Design review of a nanobody against archaeal ribosomal protein uL23

Target, large ribosomal subunit protein uL23: MKDYDVLINPLTTEKSVRLMESQNKLVFVVSPKSTKLEVKKAVETMFNVKVEKVNTQIQKGRKVALITLGADFSAMDIATKLGIL

Starting nanobody (VHH), 124 residues: QVKLEESGGGLVQAGGSLRLSCAASERTGNPISMAWFRQAPGAEREFVAVIYVISDSIYYADSVKGRFTISRDNAKVTVYLQMNNLKREDTAVYFCAVQYLVRPRGYLYREEYWGQGTQVTVSS

The predicted pose of the binder on its target:
């Protein structure tokens, strides 16, 4: 799967914002067919960052990825560039 | 409403070059990727190239690497495709696509817009 189609939209809930601030995590709805490796690659490509860890789960019928960035990168900075903060 | 206008297509001999342009009529939201796709008669639409706006990362289909170059204009929502050393198999309608993040009701959505296409024909 190409990086173009992996990330669908960021989640902008209060919980997602707390994860950005406290745990340096981005939260995205991702393609149901995507793998954790494809999500990692897409985020690193789109934002020029290092991804430390990807966890996925199903929320309300959607595949959601929790993406921990490396310590040298800021989830809050990325959220600002996306226009969610 | 965003409209994408492609230009630069035409008829060219094999080995020649063309430069495609695609401009958005207006800026809406935050563009996050700009891409080119193509579709030959009777075939499925296939990926050609993409540039990601935030990182400036660029990716090409294997069939065009080293011959095509994607670029963009930061001041305008405009994407270009420089096509060199054209081959008969490059004959297709070329479409640009732009993905945006938009906030219609306080929630971010990805929206994708497509041009109507520009014909590229490579003769022997």
């Amino acid at each position: 799967m190409k990086d173009y189609d992996v990330l669908i939209n960021p989640l902008t809930t209060e919980k997602s914002v707390r994860l950005m601030e406290s745990q340096n995590k981005l939260v995205f709805v991702v393609s149901p067919k995507s793998t954790k490796l494809e999500v990692k690659k897409a985020v690193e490509t789109m934002f020029n960052v290092k991804v430390e860890k990807v966890n996925t789960q199903i929320q309300k019928g959607r595949k959601v990825a929790l993406i921990t960035l490396g310590a040298d990168f800021s989830a809050m900075d990325i959220a600002t560039k996306l226009g969610i903060l | 409403q965003v409209k994408l206008e492609e230009s630069g297509g035409g008829l060219v001999q094999a080995g020649g070059s063309l430069r495609l342009s695609c401009a958005a009529s207006e800026r809406t939201g935050n563009p996050i990727s700009m891409a080119w796709f193509r579709q030959a008669p009777g075939a499925e639409r296939e990926f050609v190239a993409v540039i990601y706006v935030i990182s400036d990362s660029i990716y090409y289909a294997d069939s065009v690497k080293g011959r095509f170059t994607i670029s963009r204009d930061n001041a305008k929502v405009t994407v270009y495709l420089q096509m060199n050393n054209l081959k008969r198999e490059d004959t297709a309608v070329y479409f640009c696509a732009v993905q945006y993040l938009v906030r219609p009701r306080g929630y971010l959505y990805r929206e994708e817009y497509w041009g109507q296409g520009t014909q590229v024909t490579v003769s022997s």

The site joins the target's N-terminal stretch, from Lys2 to Thr12, with a helix ending at Thr45, Met46 and Phe47 and a C-terminal patch from Lys81 to Ile84. In the starting design, CDR2 lies against the helix end, CDR3 covers target Ile8, Pro10 and Ile84, and residues from all three CDRs and the framework surround target Tyr4. Numbering is sequential along each chain, not by an antibody scheme. Every structure and binding outcome here is computed, not measured.

1. Y52V+S55M+Y107V is predicted to impair binding relative to the starting design. In CDR2, Tyr52 hydrogen-bonds to the backbone of target Tyr4 and rests on target Thr45 and Met46, while Ser55 bonds to the backbone of those two helix residues. Valine lacks the ring's reach and methionine lacks a hydroxyl, so either could loosen the loop. Tyr107 in CDR3 has no consistent contact to lose. The variant has no reliable pose.

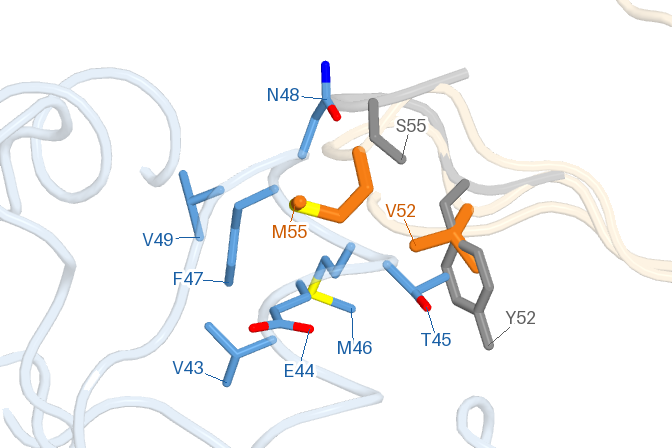
S55M and Y52V laid onto the earlier pose near target Thr45 to Asn48, with old side chains gray, new ones orange and target residues blue. Only one of the repeated predictions is pictured each time, with dashes for its possible hydrogen bonds; the text counts only contacts that most of the models share.

2. S55Y+Y59F+Y107L is a poorer predicted binder than the starting design. Tyrosine puts a large ring where Ser55 fits closely against the helix end, and Y59F removes the CDR2 hydroxyl that bonds to target Thr45. Crowding or lost hydrogen bonds may be responsible, but the placement is too uncertain to tell.

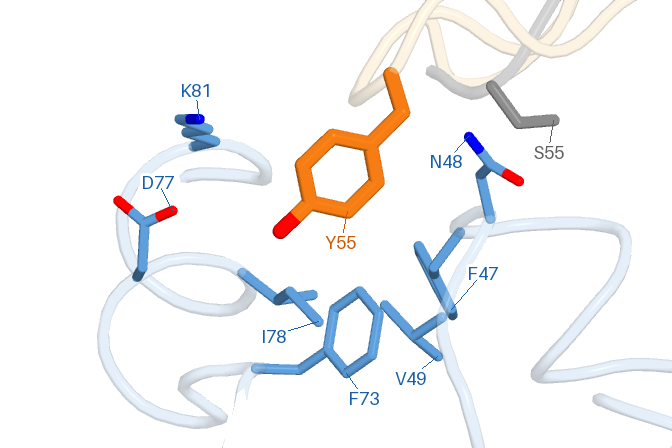
S55Y with target Phe47, Asn48, Phe73 and Lys81.

3. I32A+S33H is predicted to impair binding. In CDR1, Ile32 only grazes target Met46 and Ser33 only grazes target Tyr4. One side chain shrinks and the other grows, and no dependable pose results. Such light contacts explain little of the loss.

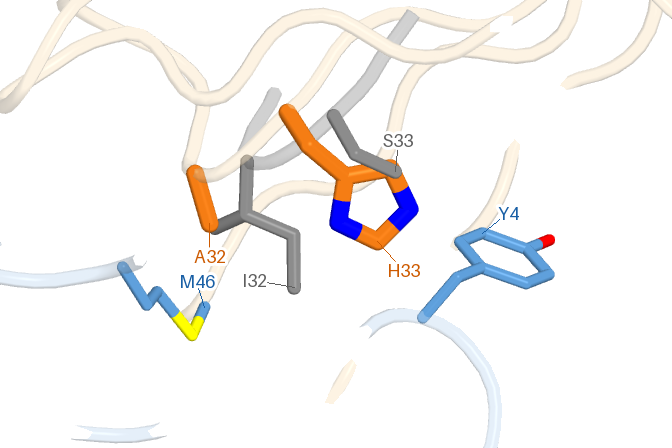
S33H and I32A beside target Tyr4 and Met46.

4. Q99R+L108V+Y109R, all in CDR3, is predicted to improve binding greatly and becomes the running best. Gln99 already packs against and hydrogen-bonds to target Tyr4. The longer, positively charged Arg99 does both, and adds a bond to that residue's backbone and a salt bridge with target Asp5. Val108 covers target Pro10, Thr12 and Ile84 as leucine does, and position 109 stays off the interface.

Elsewhere, binder Arg103 gains a bond to the backbone of target Ile84, and binder Ile32 and Tyr59 settle against target Met46 and Met1, respectively, while Ser55 and Ser57 lose some contact with the helix. Arg99 is a plausible source of the gain, though it is not isolated.

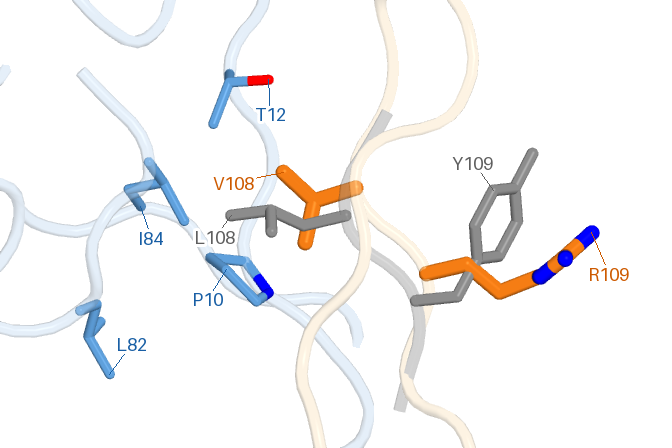
L108V and Y109R with target Pro10, Thr12, Leu82 and Ile84.

5. I32K+S33N+S55N is a much poorer predicted binder than the running best. Lysine brings a charge to where Ile32 meets the nonpolar target Met46, and asparagine enlarges both serines. It can still hydrogen-bond, but may not fit where Ser55 meets the backbone of target Met46. With no reliable pose, these remain inferences.

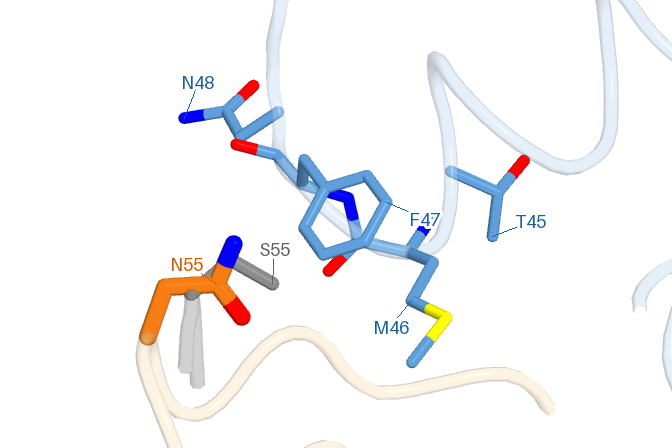
S55N laid onto the earlier pose beside target Thr45, Met46, Phe47 and Asn48.

6. S55W+S57Y+E112V is predicted to impair binding. The nanobody docks differently. Trp55 lies on target Asn9, Pro10 and Phe28, away from the serine's place at the helix end. Tyr57 trades the serine's bond to the backbone of target Thr45 for one to Met46, and packs on target Met46, Phe47 and Leu82. In CDR3, Val112 cannot make the glutamate's hydrogen bond to target Tyr4. The rings find nonpolar surface, but apparently not enough to make up for the old arrangement.

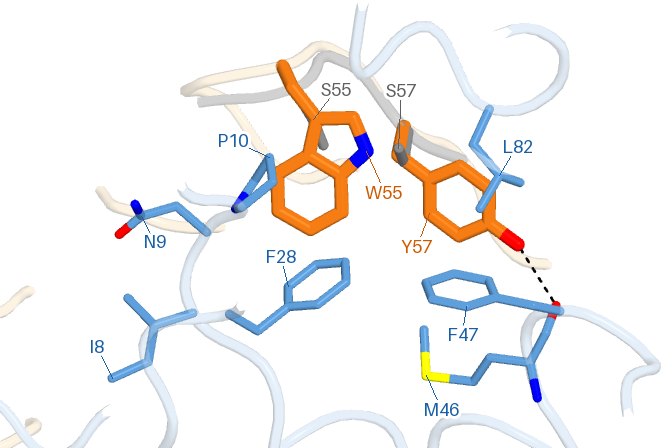
S55W and S57Y, with the old binder laid onto the new pose, near target Pro10, Phe28, Met46 and Phe47.

7. P31I+Y100F+E111P is predicted to impair binding severely, leaving no dependable pose. None of the three original residues consistently touches the target, so the contacts do not explain this. Removing a proline from CDR1 and adding one to CDR3 could reshape the loops that present the contacting side chains.

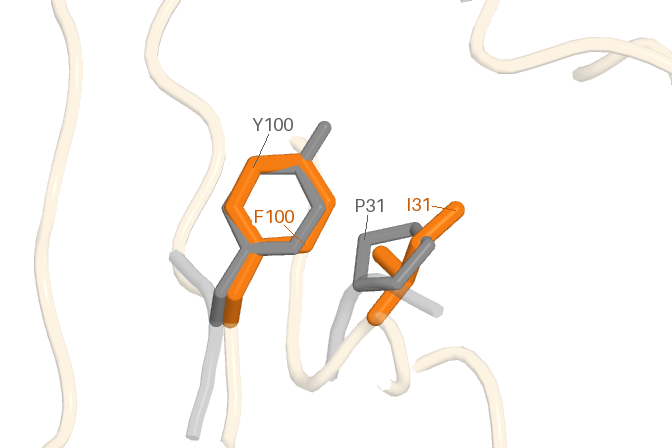
P31I and Y100F laid onto the earlier pose, with no target residue close enough to draw.

8. V50G+S55A+R99N gives a far poorer predicted binder, which cannot be placed with confidence. Two substitutions cut into the surroundings of target Tyr4: glycine removes the Val50 side chain that CDR2 sets against it, and asparagine has neither the reach of Arg99 nor its charge for target Asp5. Ala55 stays small but gives up the hydroxyl at the helix end.

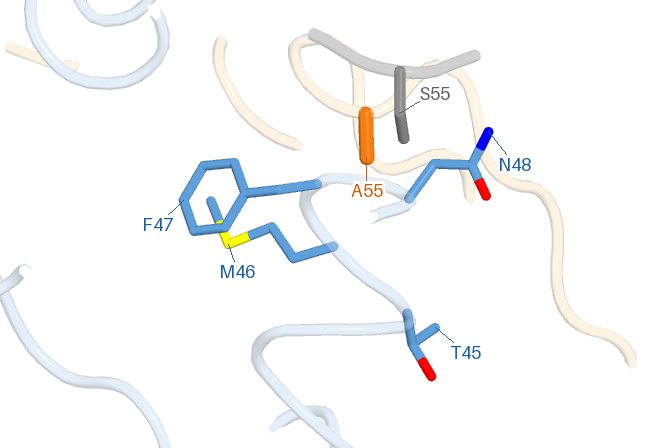
S55A laid onto the earlier pose beside target Thr45, Met46, Phe47 and Asn48.

9. Y52L+S55V+E112Y is predicted to impair binding sharply. Leucine keeps position 52 nonpolar but lacks the flat ring that covers target Thr45 and Met46. Valine cannot supply a side-chain hydrogen bond at 55, and tyrosine is a bulky replacement for the carboxylate that bonds to target Tyr4. No trustworthy pose shows which matters most.

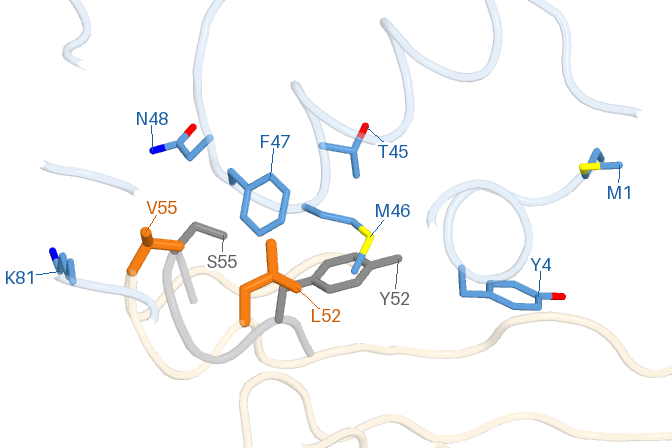
S55V and Y52L with target Tyr4, Thr45, Met46 and Phe47.

10. Y52P+E112D is a much poorer predicted binder, again without a reliable pose. Proline removes the aromatic ring from target Thr45 and Met46 and constrains the CDR2 backbone. Aspartate keeps the charge of Glu112 but is one carbon shorter, so it may fall short of target Tyr4.

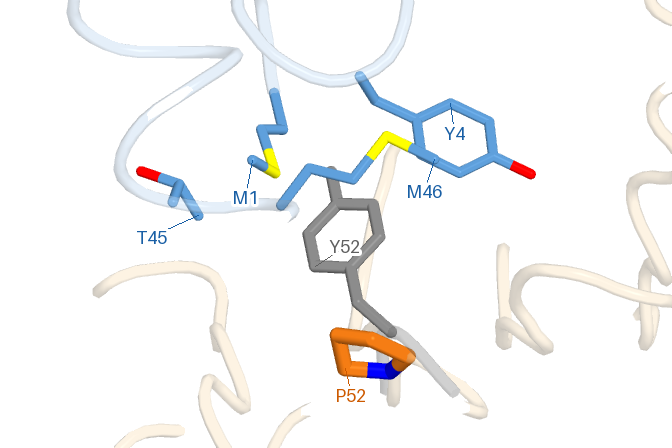
Y52P laid onto the earlier pose near target Tyr4, Thr45 and Met46.

11. V50T+Y52G+L101Q is predicted to impair binding heavily. Glycine strips away the Tyr52 side chain, and the other two substitutions put polar groups into nonpolar contacts: Val50 on target Tyr4, and Leu101 of CDR3 on target Pro10 and Leu82. The placement is uncertain, but lost hydrophobic packing is a likely cause.

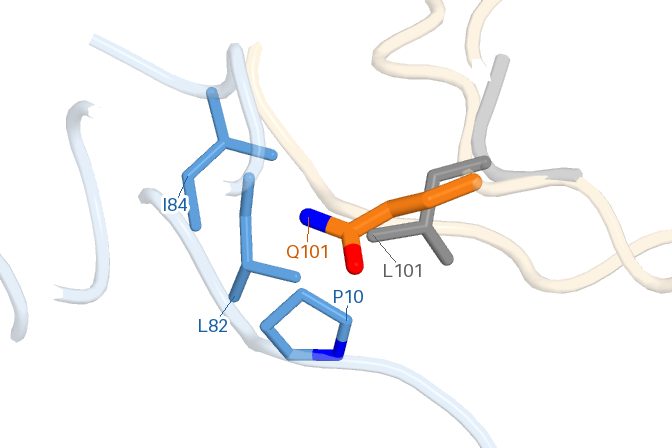
L101Q laid onto the earlier pose with target Pro10, Leu82 and Ile84.

12. Y52K+S55G+R110Y makes a far poorer predicted binder, with no settled pose. A flexible, charged lysine seems ill suited to covering target Met46, and glycine leaves position 55 without a hydroxyl. In CDR3, Arg110 bonds to the backbone of target Leu7 and packs on target Ile8, a pairing that a rigid tyrosine may not reproduce.

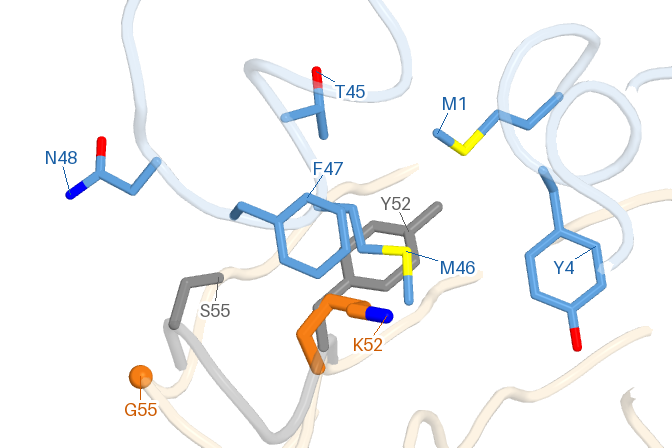
Y52K and S55G laid onto the earlier pose near target Tyr4 and Thr45 to Asn48.

13. Y52V+S57V+R99Q is predicted to impair binding severely. The valines remove the ring over target Thr45 and Met46 and the Ser57 hydroxyl near the backbone of target Thr45, while glutamine gives up the charge that pairs with target Asp5. CDR2 and CDR3 may both lose their hold, and no reliable pose emerges.

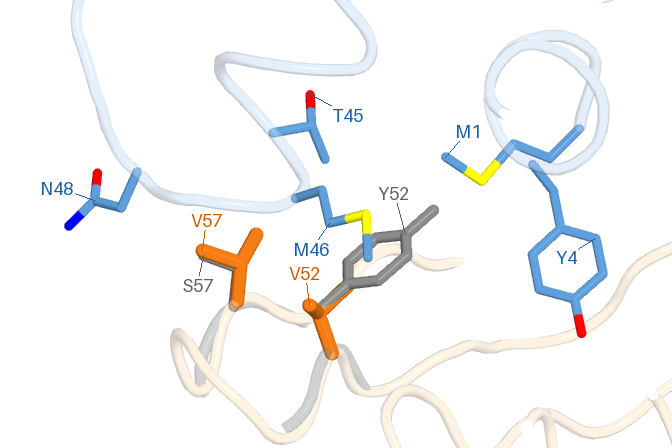
Y52V and S57V laid onto the earlier pose near target Tyr4, Thr45, Met46 and Asn48.

14. T28P+N30T, in CDR1, is predicted to improve binding and becomes the running best. Asn30 has no consistent contact, whereas Thr30 hydrogen-bonds to the backbone of target Leu82 and packs against that residue, which suits a side chain with both a hydroxyl and a methyl group. Pro28 stays off the target but may stiffen the loop, so the credit cannot be divided. Binder Ser55 and Ser57 regain contacts with target Thr45, while Ile32 slips off target Met46.

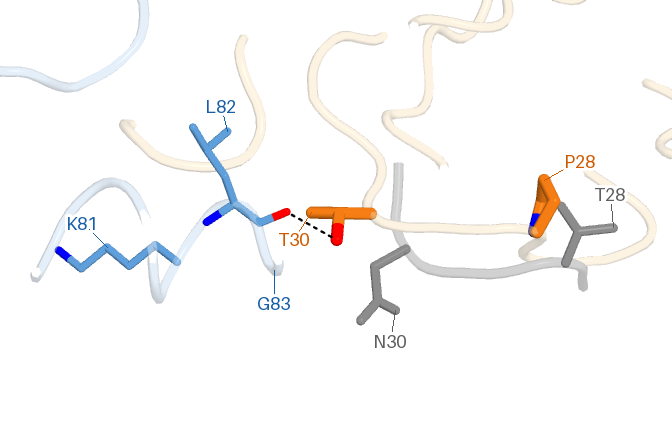
N30T and T28P with target Lys81, Leu82 and Gly83.

15. T30N+R99Q+Y107R is a much poorer predicted binder than the running best. Asn30 keeps the bond to the backbone of target Leu82 but loses the packing. Gln99 still leans on target Tyr4, without the arginine's hydrogen bonds or salt bridge, and position 107 remains out of contact. Binder Ser55 and Ser57 also lose their bonds to target Thr45. A new bond from Arg110 to the backbone of target Ile8 evidently does not compensate.

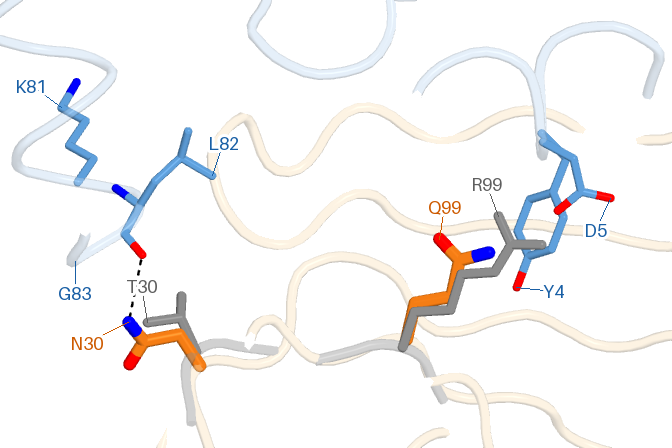
R99Q and T30N with target Tyr4, Asp5 and Leu82.

16. Y52K+R99D+R103S is predicted to impair binding greatly. Aspartate reverses the charge at 99, where it could repel target Asp5. Serine is probably too short to bond to the backbone of target Ile84 as Arg103 does, and lysine again displaces the Tyr52 ring. The resulting pose is too uncertain to inspect.

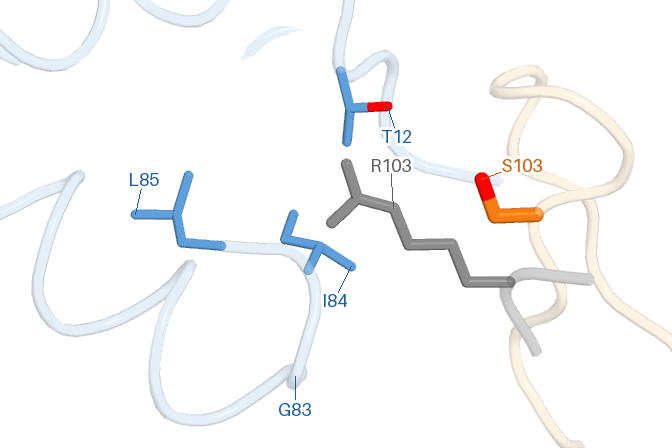
R103S laid onto the earlier pose near target Gly83, Ile84 and Leu85.

17. I58T+R99Q+V108L is a far poorer predicted binder. Gln99 keeps packing and one hydrogen bond with target Tyr4, but loses the backbone bond and the salt bridge to target Asp5. Leu108 covers target Pro10 and Ile84 but not Thr12, and position 58 in CDR2 makes no contact either way. Binder Arg103 releases target Ile84, while Arg110 gains a bond to the backbone of target Tyr4. Undoing two substitutions from design 4 supports Arg99, Val108 or both, although I58T could also contribute.

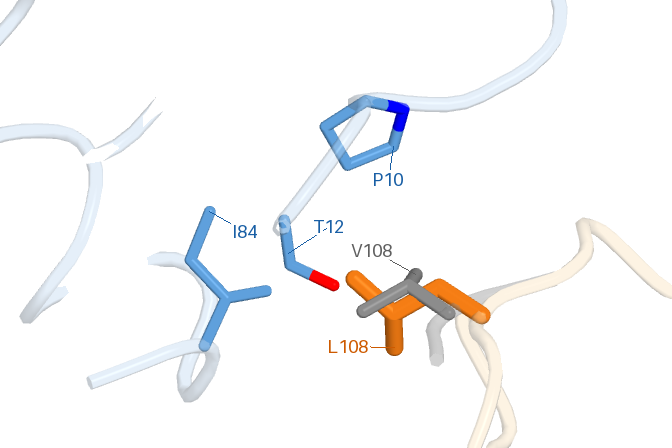
V108L with target Pro10, Thr12 and Ile84.

18. I32M+S57L+Y59G is predicted to improve binding and becomes the running best. Ile32 only brushes target Leu82, but the longer, flexible Met32 reaches across target Met46, Phe47 and Leu82, a good match for this nonpolar patch. Leu57 gives up the serine's bond to the backbone of target Thr45 and packs on target Thr45 and Asn48. Gly59 drops both of the tyrosine's contacts with target Thr45.

Elsewhere, the binder's framework Phe47 meets target Lys2, and Tyr52 bonds to the backbone of target Tyr4. Added packing may outweigh the lost polar contacts. These include the salt bridge from Arg99 to target Asp5, so that bridge appears dispensable here.

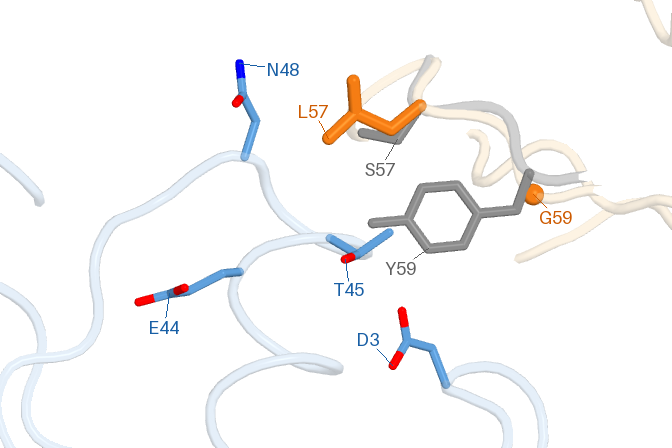
S57L and Y59G with target Asp3, Glu44, Thr45 and Asn48.

19. S33G+Y52W+R110I is predicted to impair binding substantially. Trp52 still packs on target Tyr4, Thr45 and Met46, but loses the tyrosine's bond to the backbone of target Tyr4, and Gly33 loses a faint contact with the same residue. Ile110 leaves the arginine's partners, target Leu7 and Ile8, to pack on target Asn9 and Pro10, bonding to Asn9 through its own backbone. Binder Thr30 and Met32 lose packing on target Leu82 and Met46, respectively. New contacts from Arg103 to target Gly83 and from Glu112 to target Tyr4 seem insufficient to offset this.

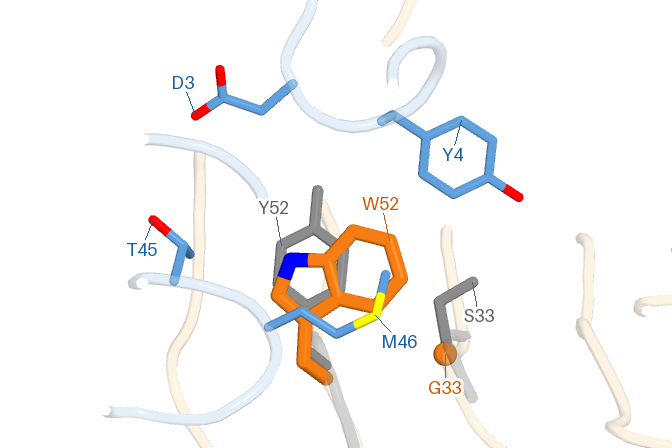
Y52W and S33G with target Asp3, Tyr4, Thr45 and Met46.

The best overall is design 18, which carries T28P+N30T+I32M+S57L+Y59G+Q99R+L108V+Y109R. It is a far better predicted binder than the start, and its interface is modelled with confidence.

Final sequence: QVKLEESGGGLVQAGGSLRLSCAASERPGTPMSMAWFRQAPGAEREFVAVIYVISDLIGYADSVKGRFTISRDNAKVTVYLQMNNLKREDTAVYFCAVRYLVRPRGYVRREEYWGQGTQVTVSS

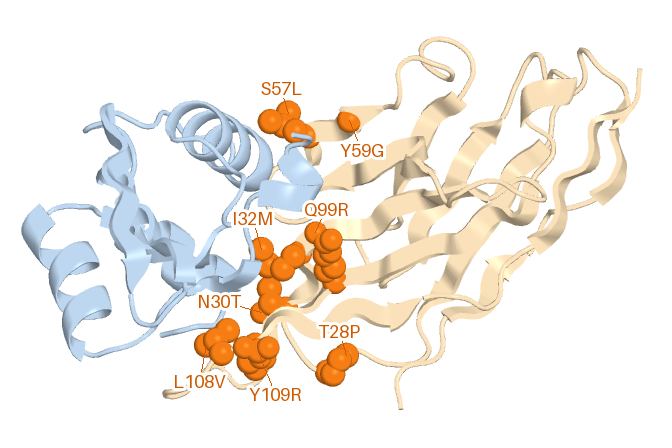
The final complex, with the target pale blue, the binder pale orange and side chains that differ from the start as orange spheres.

The predictions favor a binder that encloses target Tyr4, with packing from Ala35, Phe37 and Val50 and hydrogen bonds from Tyr52, Arg99 and Glu112. At the helix end they favor tyrosine at 52 and a small hydroxyl side chain at 55, with room for leucine at 57 alongside glycine at 59. Across target Pro10, Met46, Phe47, Leu82 and Ile84, they favor nonpolar side chains, namely Met32, Ile54, Leu101 and Val108. At the edges, Thr30 and Arg110 combine packing with bonds to the target backbone.

The predictions argue against replacing Tyr52, Ser55, Arg99 or Glu112, since every design that does so fares worse. They also counsel caution with polar groups in the nonpolar contacts and with a proline at 111. Because substitutions always come in groups, these preferences rest on recurring patterns and modelled contacts, and none is established for a single residue.